Client: Which surface of the Rap1a immunity protein domain-containing protein from Rhodocyclaceae does this 92-residue minibinder cover?

Target: MHASRSLLPVTFCLVAGLATPGAHGAPTFKVLGFDDMSCQAWIASRDDSEQRTLYLAWMRGVLTGHNYARPAQQVSAISSGTLENFVNRYCSEKPKGDFGEAVLRLADQFSGRNAPITK

Starting binder: GLEEVERELRRKLERLKALIEALERGGGVDEEELERIVRALEEALAEKNRLENAYRRAVAAGRRPSRAQRREKRRLIREYERLERRYERATA

Predicted structure:
């Protein structure tokens, strides 16, 4: 039985201390998005405006969820160009990564969180 | 505090403004210069968000920023927005 991960993130109780050890096995969490969340899929969507629009809308949804969960550390509205520039740079630095992780890094960076989700 | 975040935002906006003015004067810029401008935009945006959030936290804690502080915050936020629009126009 492997319920421990889903129970821990949902409760985010006292185990939230995992966020600071970072280098010691940062917690993972499930990204609820597209079947292919790879940076390659993001890059390919440059030439597919409908797919790119879906990705951008999804990322704004993630940011809205962040603001709901952390109203004292919100990210304000971000232009599509700024979102694209950030994800492009993230994926160029981490070509084997997922662009869903890029939006989480963006939320950490632009909200000024002291304990980033990804580290 | 609020004063430190405001100071950092001013510094980031000054740098961003200088880069955008150079972009507006130049006849074409290379990829490295565009990357510098994009990073400066992101740094200024991050400081703008930090300032907005610092104000939210101060109000939630019962501390009321002065009228002068609120005016300066609005001015800085509007300055970022204007600089972002100038960048978008210059790269359209």
């Amino acid at each position: 039985m492997h319920a421990s991960r889903s129970l821990l993130p949902v409760t985010f109780c006292l185990v939230a201390g995992l966020a600071t050890p970072g280098a010691h096995g940062a917690p993972t969490f499930k990204v609820l998005g597209f079947d292919d969340m790879s940076c390659q899929a993001w890059i390919a969507s440059r030439d597919d405006s409908e797919q790119r629009t879906l990705y951008l809308a999804w990322m704004r949804g993630v940011l809205t969820g962040h603001n709901y969960a952390r109203p004292a550390q919100q990210v304000s509205a971000i232009s599509s160009g700024t979102l694209e520039n950030f994800v492009n740079r993230y994926c160029s630095e981490k070509p084997k990564g997922d662009f869903g992780e890029a939006v989480l890094r963006l939320a950490d960076q632009f909200s000024g969180r002291n304990a980033p989700i990804t580290k | 505090g609020l004063e430190e975040v405001e100071r950092e935002l001013r510094r980031k906006l000054e740098r961003l403004k200088a880069l955008i003015e150079a972009l507006e004067r130049g006849g074409g810029v290379d990829e490295e210069e565009l990357e510098r401008i994009v990073r400066a935009l992101e740094e200024a945006l991050a400081e703008k968000n930090r300032l907005e959030n610092a104000y939210r936290r101060a109000v939630a804690a019962g501390r009321r920023p002065s009228r002068a502080q609120r005016r300066e915050k609005r001015r800085l936020i509007r300055e970022y927005e204007r600089l972002e629009r100038r960048y978008e126009r210059a790269t359209a």

Consultant: It covers a loop and the neighboring helices. The binder's second helix runs along the target's A72 to I78, across F110 and on to N85, R89 and E93, while its third helix reaches the target's S79 and T82. The structures and effects I describe come from prediction, and real binding may differ.

Client: The starting binder is the parent sequence until a mutant improves on it. What about N49W? The asparagine hydrogen bonds to the target's S76 and F110 backbone and rests against F110.

Consultant: It is computed to be neutral, so the parent sequence stands. Tryptophan keeps the bonding to S76 and spreads over the target's V75, I78, L106 and F110. The binder's E42 and N53 lose contacts, which may cancel the benefit of covering that hydrophobic patch.

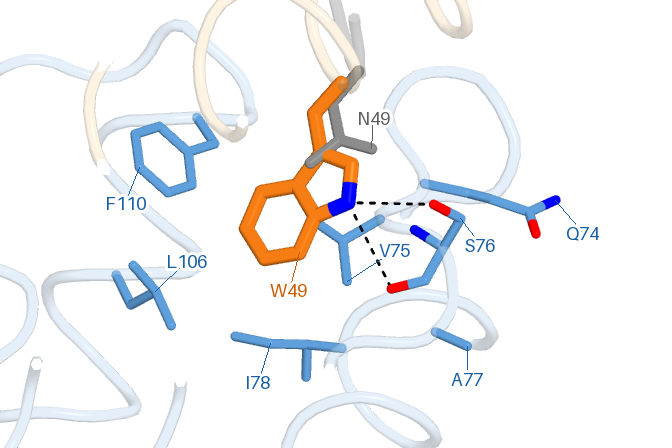
N49W beside the target's V75, S76, I78, L106 and F110, with the old side chain gray, the new one orange and target residues blue. In every panel, a dashed line is a polar contact in that particular model; a bond that most other predictions lack is treated as absent in the text.

Client: And N53R? That asparagine lies along the target's A72, Q73 and Q74, bonding to the backbone of Q74 and S111.

Consultant: This is computed to be strongly unfavorable, with no reliable placement of the binder. A short amide suits close hydrogen bonding to a backbone, and arginine is probably too long to reproduce it.

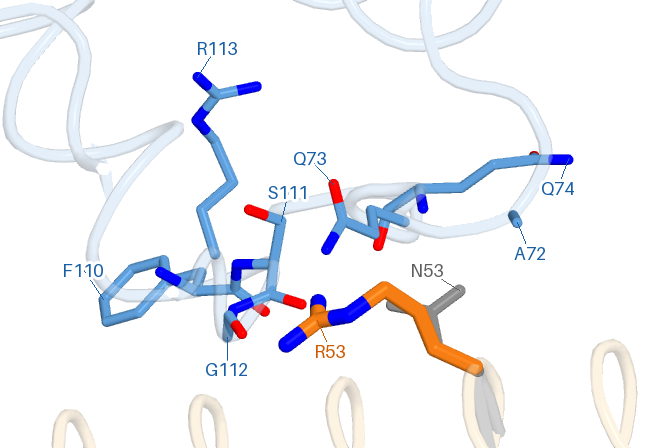
N53R laid onto the earlier pose, near the target's A72, Q73, Q74 and S111.

Client: Suppose N49S is paired with E52Q. N49 has its bonds to the target's S76 and F110, while E52 only grazes S76.

Consultant: The computed result is essentially unchanged, and neither is kept. Serine preserves the hydrogen bonds but gives up the packing against F110. Q52 bonds to S76, and the binder's K48 reaches the target's A77 backbone, so small gains and losses may balance.

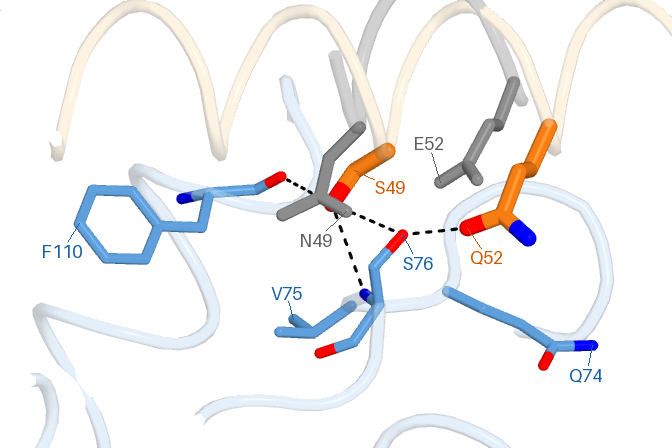
N49S and E52Q with the target's Q74, V75, S76 and F110.

Client: What does N49K do at that same spot between the target's S76 and F110?

Consultant: Lysine is computed to be highly unfavorable, and the complex becomes uncertain. Asparagine, serine and tryptophan are all uncharged and all bond to S76, so the likely difficulty is burying a charge among hydrophobic side chains.

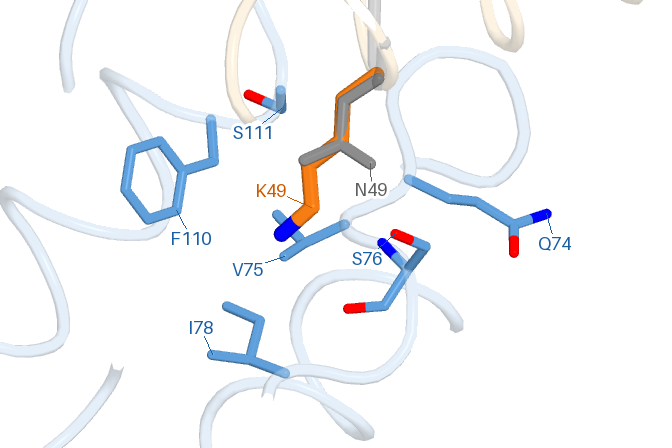
N49K laid onto the earlier pose, near the target's V75, S76, I78 and F110.

Client: How about E42W with E52H? E42 forms a salt bridge with the target's R89 and touches F110, and E52 skims S76.

Consultant: The pair is computed to be unfavorable, and no dependable arrangement emerges. Trading a salt bridge for a bulky ring is a plausible cause, but the histidine could contribute too.

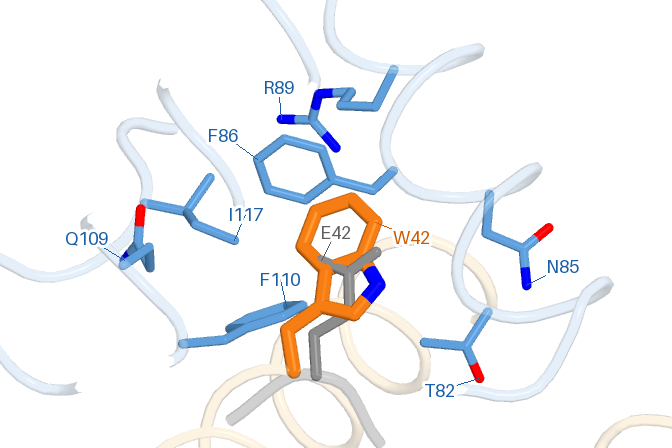
E42W among the target's F86, R89, Q109 and F110.

Client: What happens with A46I, where the alanine sits against the target's F110?

Consultant: That substitution is computed to be favorable, and the mutant becomes the parent sequence. Isoleucine contacts the target's Q109 as well as F110. Its larger nonpolar side chain probably fills space that alanine leaves open, outweighing the loss of the binder's K48 bond to the target's S76 and of N53's contact with the target's A72.

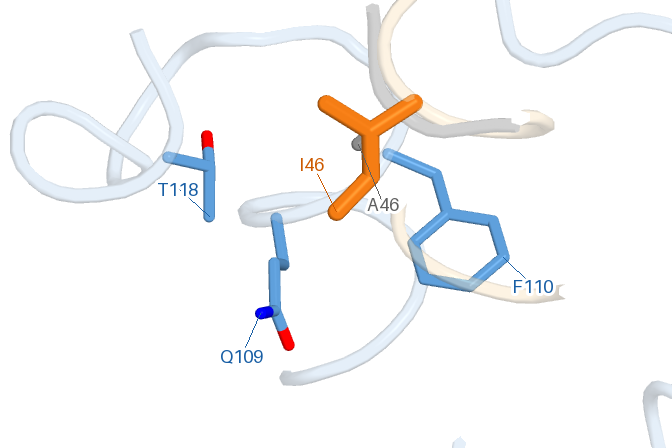
A46I next to the target's Q109 and F110.

Client: And L41S? The leucine has no consistent contact with the target.

Consultant: The computed effect is negligible, so it is not adopted. Serine makes no lasting contact either, though the binder shifts. Its K48 regains the target's S76 while its E52 lets go of that residue, in what looks like an even exchange.

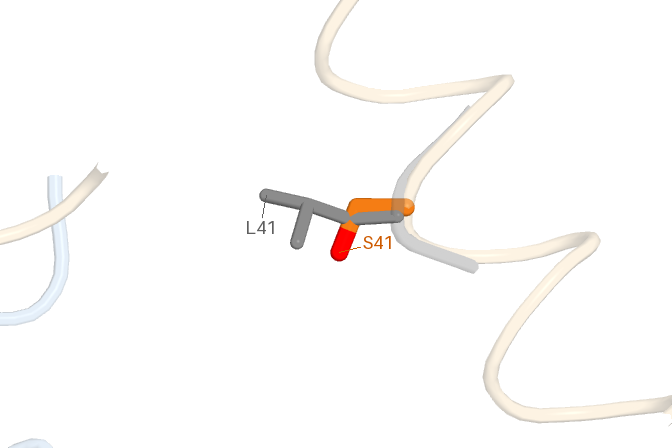
L41S with the old binder laid onto the new pose and no target residue close enough to draw.

Client: R39 forms a salt bridge with the target's E93 but also lies against the like-charged R89. What does R39I do?

Consultant: It comes out neutral in the computation, leaving the parent sequence alone. Isoleucine only brushes R89. Attraction and repulsion disappear together, which may explain the lack of effect.

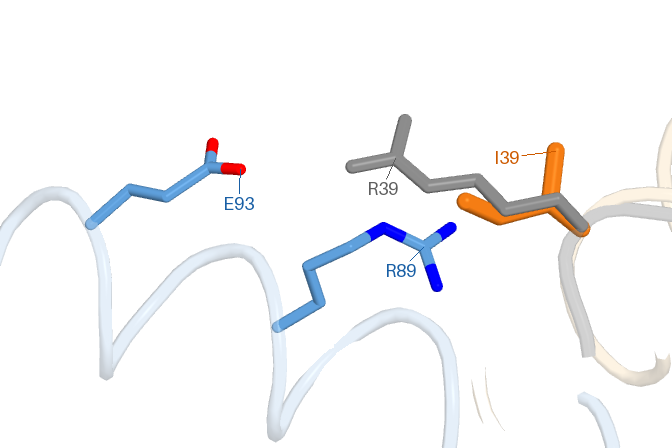
R39I near the target's R89 and E93.

Client: What about N53G? In this parent sequence, N53 touches the target's Q73 and Q74 and bonds to the Q74 backbone.

Consultant: Glycine is computed to be very unfavorable, leaving the binder's position unresolved. It has no side chain to offer the loop and may weaken the helix. Taken with the arginine result, this suggests a need for asparagine's particular reach and hydrogen bonding.

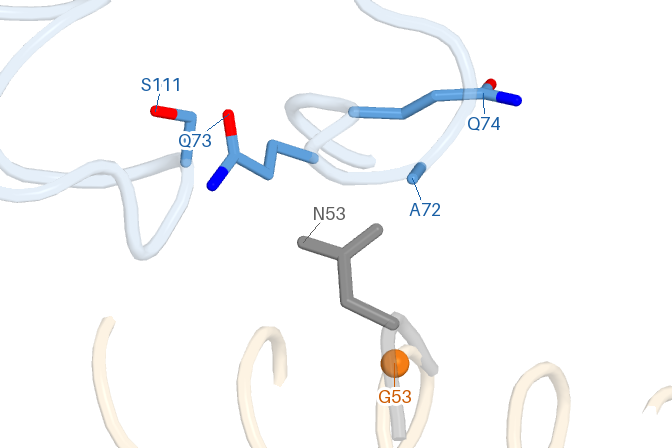
N53G beside the target's A72, Q73, Q74 and S111.

Client: Take E47D with E84D. E47 has no regular target contact, while E84 hydrogen bonds to the target's S79 and T82.

Consultant: Together they are computed to be strongly unfavorable, with no trustworthy model of the complex. Aspartate keeps the charge but has less reach and is less suited to a helix than glutamate. Either substitution could be responsible.

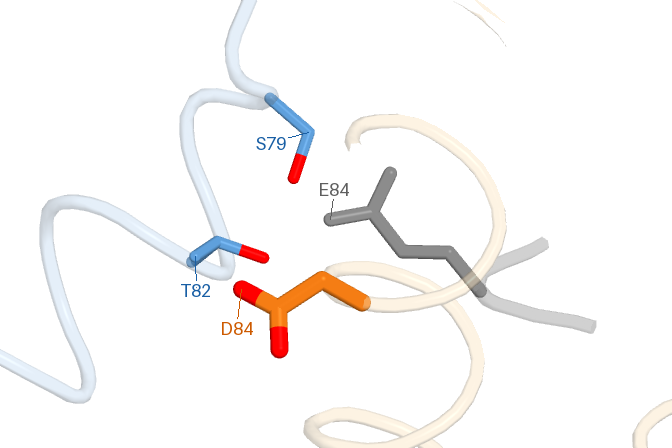
E84D laid onto the earlier pose, with the target's S79 and T82.

Client: And L41S together with N49W? L41 stays clear of the target, and N49 still bonds to the target's S76 and F110.

Consultant: The combination is computed to be favorable, and both join A46I in the parent sequence. The binder shifts, bringing its S41 and V38 against the target's F86. W49 covers the target's V75, L106 and F110 and bonds to S76, while the binder's E42 and L45 leave F110.

Each substitution was neutral separately, so the smaller residue at 41 may permit a position that suits the tryptophan. However, N49W alone was assessed without I46, which could also matter.

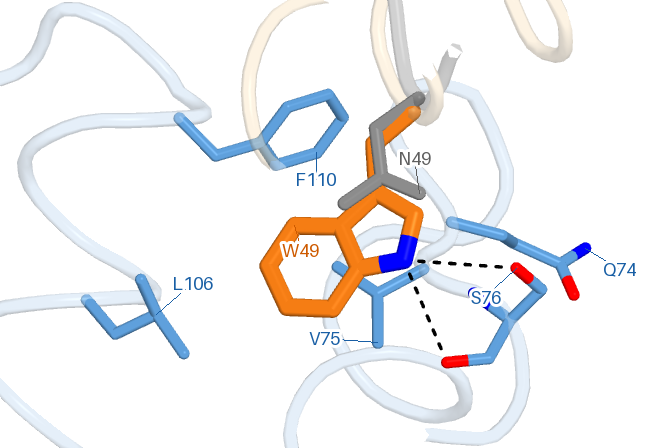
N49W with the target's V75, S76, L106 and F110.

Client: What about E84D by itself? The glutamate now bonds to the target's S79 and T82 and also leans on T82.

Consultant: It is computed to be unfavorable. Aspartate retains those bonds but loses the packing, and the binder's E88 loses its bonds to T82. The shorter side chain apparently disturbs how the third helix sits.

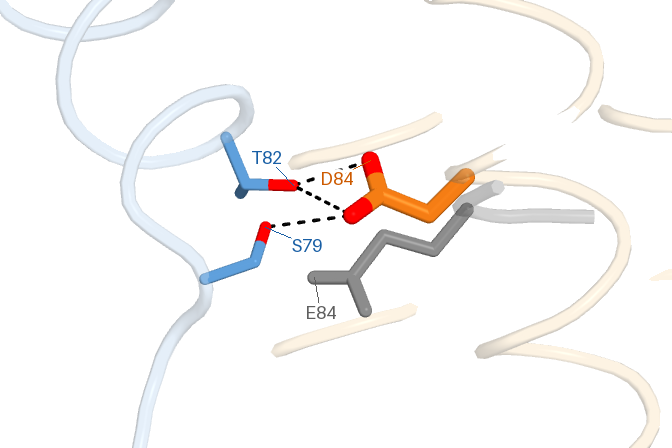
E84D facing the target's S79 and T82.

Client: How does R39K fare, with the arginine now lying against the target's positively charged R89?

Consultant: No real difference is computed, and R39 stays. Lysine makes no persistent target contact. Since isoleucine was tolerated too, this position seems to contribute little.

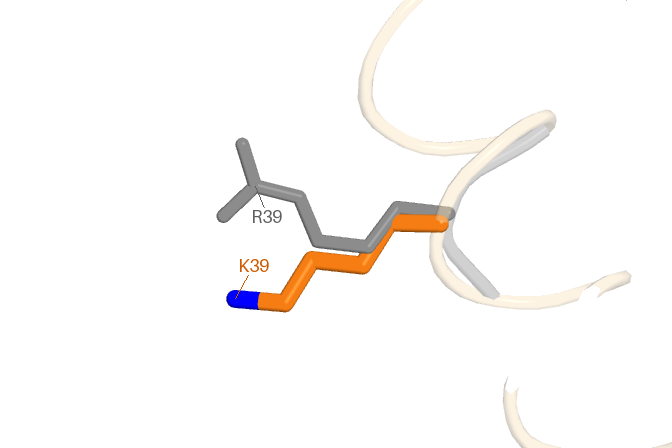
R39K with the old binder laid onto the new pose and no target residue within drawing range.

Client: Consider K48A with Y80S. K48 hydrogen bonds to the target's S76, and Y80 just brushes the target's T82.

Consultant: This mutant is computed to be markedly unfavorable, and its placement is unreliable. The contacts explain little, since A46I improved the design while losing that same K48 bond. Removing the tyrosine might loosen the binder's own fold, but the substitutions cannot be separated here.

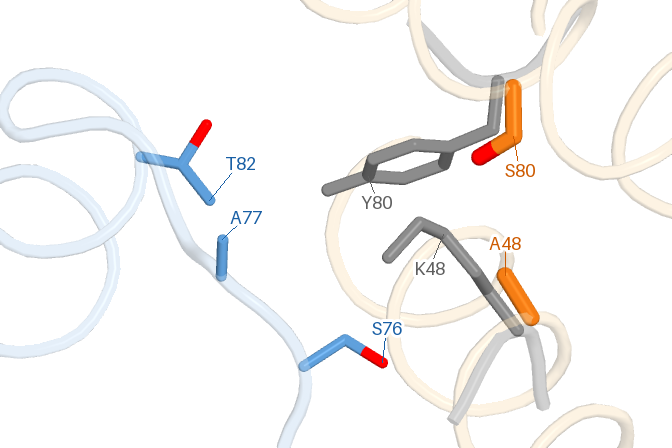
K48A and Y80S near the target's S76, A77 and T82.

Client: And E88D? That glutamate bonds to the target's S79 and T82, including the T82 backbone, and touches G81.

Consultant: The computed effect is favorable, so D88 enters the parent sequence. Aspartate keeps all those contacts. The binder's Y87 now meets T82, and its E84 gives up a bond to T82 while gaining the S79 backbone. A shorter side chain here may let the third helix settle closer, although the same shortening hurts at 84.

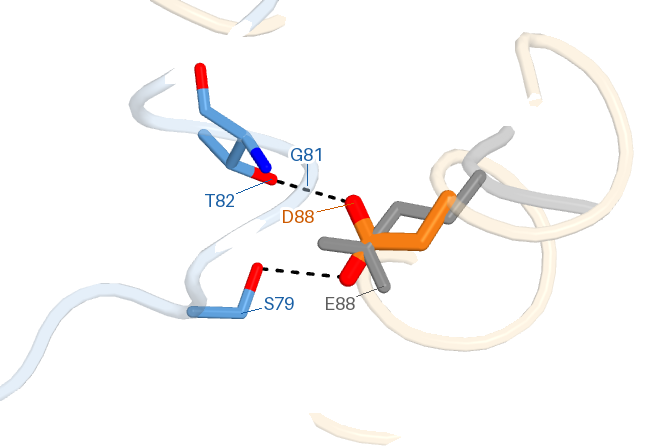
E88D with the target's S79, G81 and T82.

Client: What about L45Y with R56K? L45 nestles against the target's I78 and F86, and R56 bonds to the target's P71 backbone.

Consultant: That is computed to be severely unfavorable. The binder adopts a different pose, with Y45 against the target's L56, S80 and E84, and K56 bonding to the target's D47 backbone. Tyrosine may be too large and polar for leucine's site, or lysine may fail to hold the loop. This mutant does not distinguish the two.

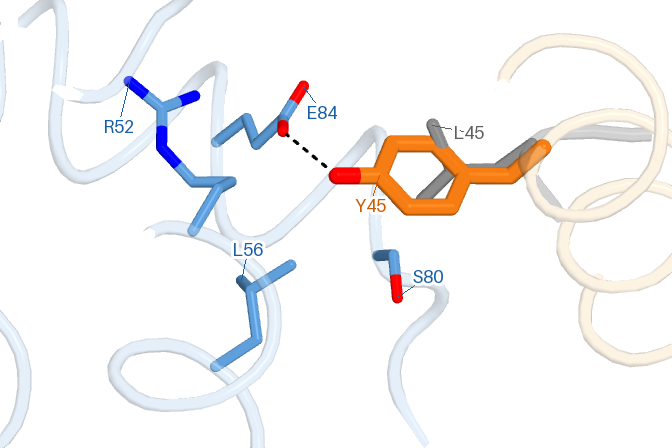
L45Y with the old binder laid onto the new pose, near the target's R52, L56, S80 and E84.

Client: And E35R with R57L? E35 sits near the target's like-charged E93, and R57 has only glancing contact with the target's A72.

Consultant: The pair is computed to be favorable, and both are carried forward. R35 and L57 make only faint contact with those same target residues. The binder's E42 switches its salt bridge from the target's R89 to R105, while its S41 meets the target's F86 and its L45 meets L106. Relief of the repulsion with E93 is a reasonable guess, but neither substitution is isolated.

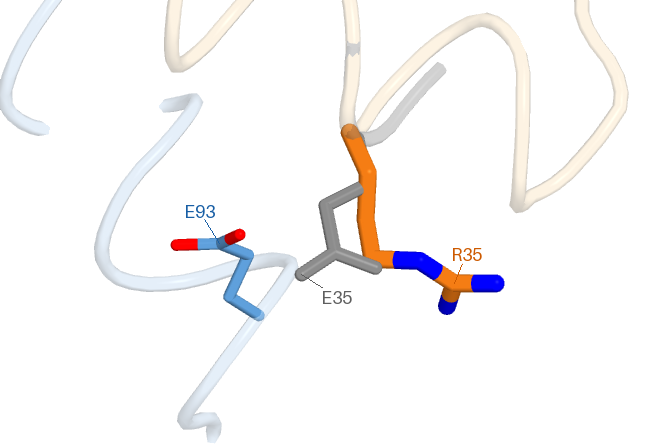
E35R with the old binder laid onto the new pose, near the target's E93.

Client: Which design is best overall?

Consultant: That last mutant, carrying E35R, L41S, A46I, N49W, R57L and E88D. It is computed to be far more favorable than the start, and its interface is predicted with confidence.

Final binder: GLEEVERELRRKLERLKALIEALERGGGVDEEELRRIVRASEEALIEKWRLENAYRLAVAAGRRPSRAQRREKRRLIREYERLERRYDRATA

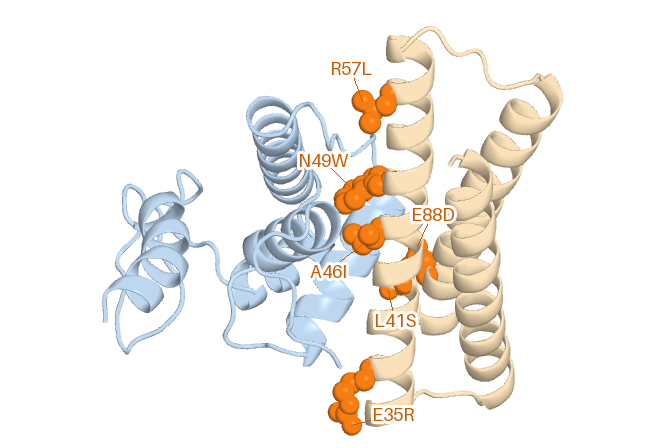
The whole final complex, with the target pale blue, the binder pale orange and side chains that differ from the start as orange spheres.

Client: So what does this target want from a binder?

Consultant: The predictions favor nonpolar cover for the target's V75, F86, L106 and F110, supplied by leucine at binder position 45, isoleucine at 46 and tryptophan at 49, the tryptophan in company with a small serine at 41. Along the target's loop, they favor hydrogen bonding partners, especially asparagine at binder position 53, with E52 bonding to the target's S76 and R56 to its P71 backbone.

The binder's E42 and E84 supply negative charge, in the final model facing the target's R105 and R89 respectively. Glutamate is preferred at 84 and aspartate at 88, although D88 is not among the final model's main contacts. Position 39 is tolerant.

The predictions argue against lysine at binder position 49, arginine or glycine at 53, and aspartate at 84. Larger rings at 42 or 45 and smaller residues at 48 or 80 also call for caution, though they fare badly only in paired substitutions, where the cause remains uncertain.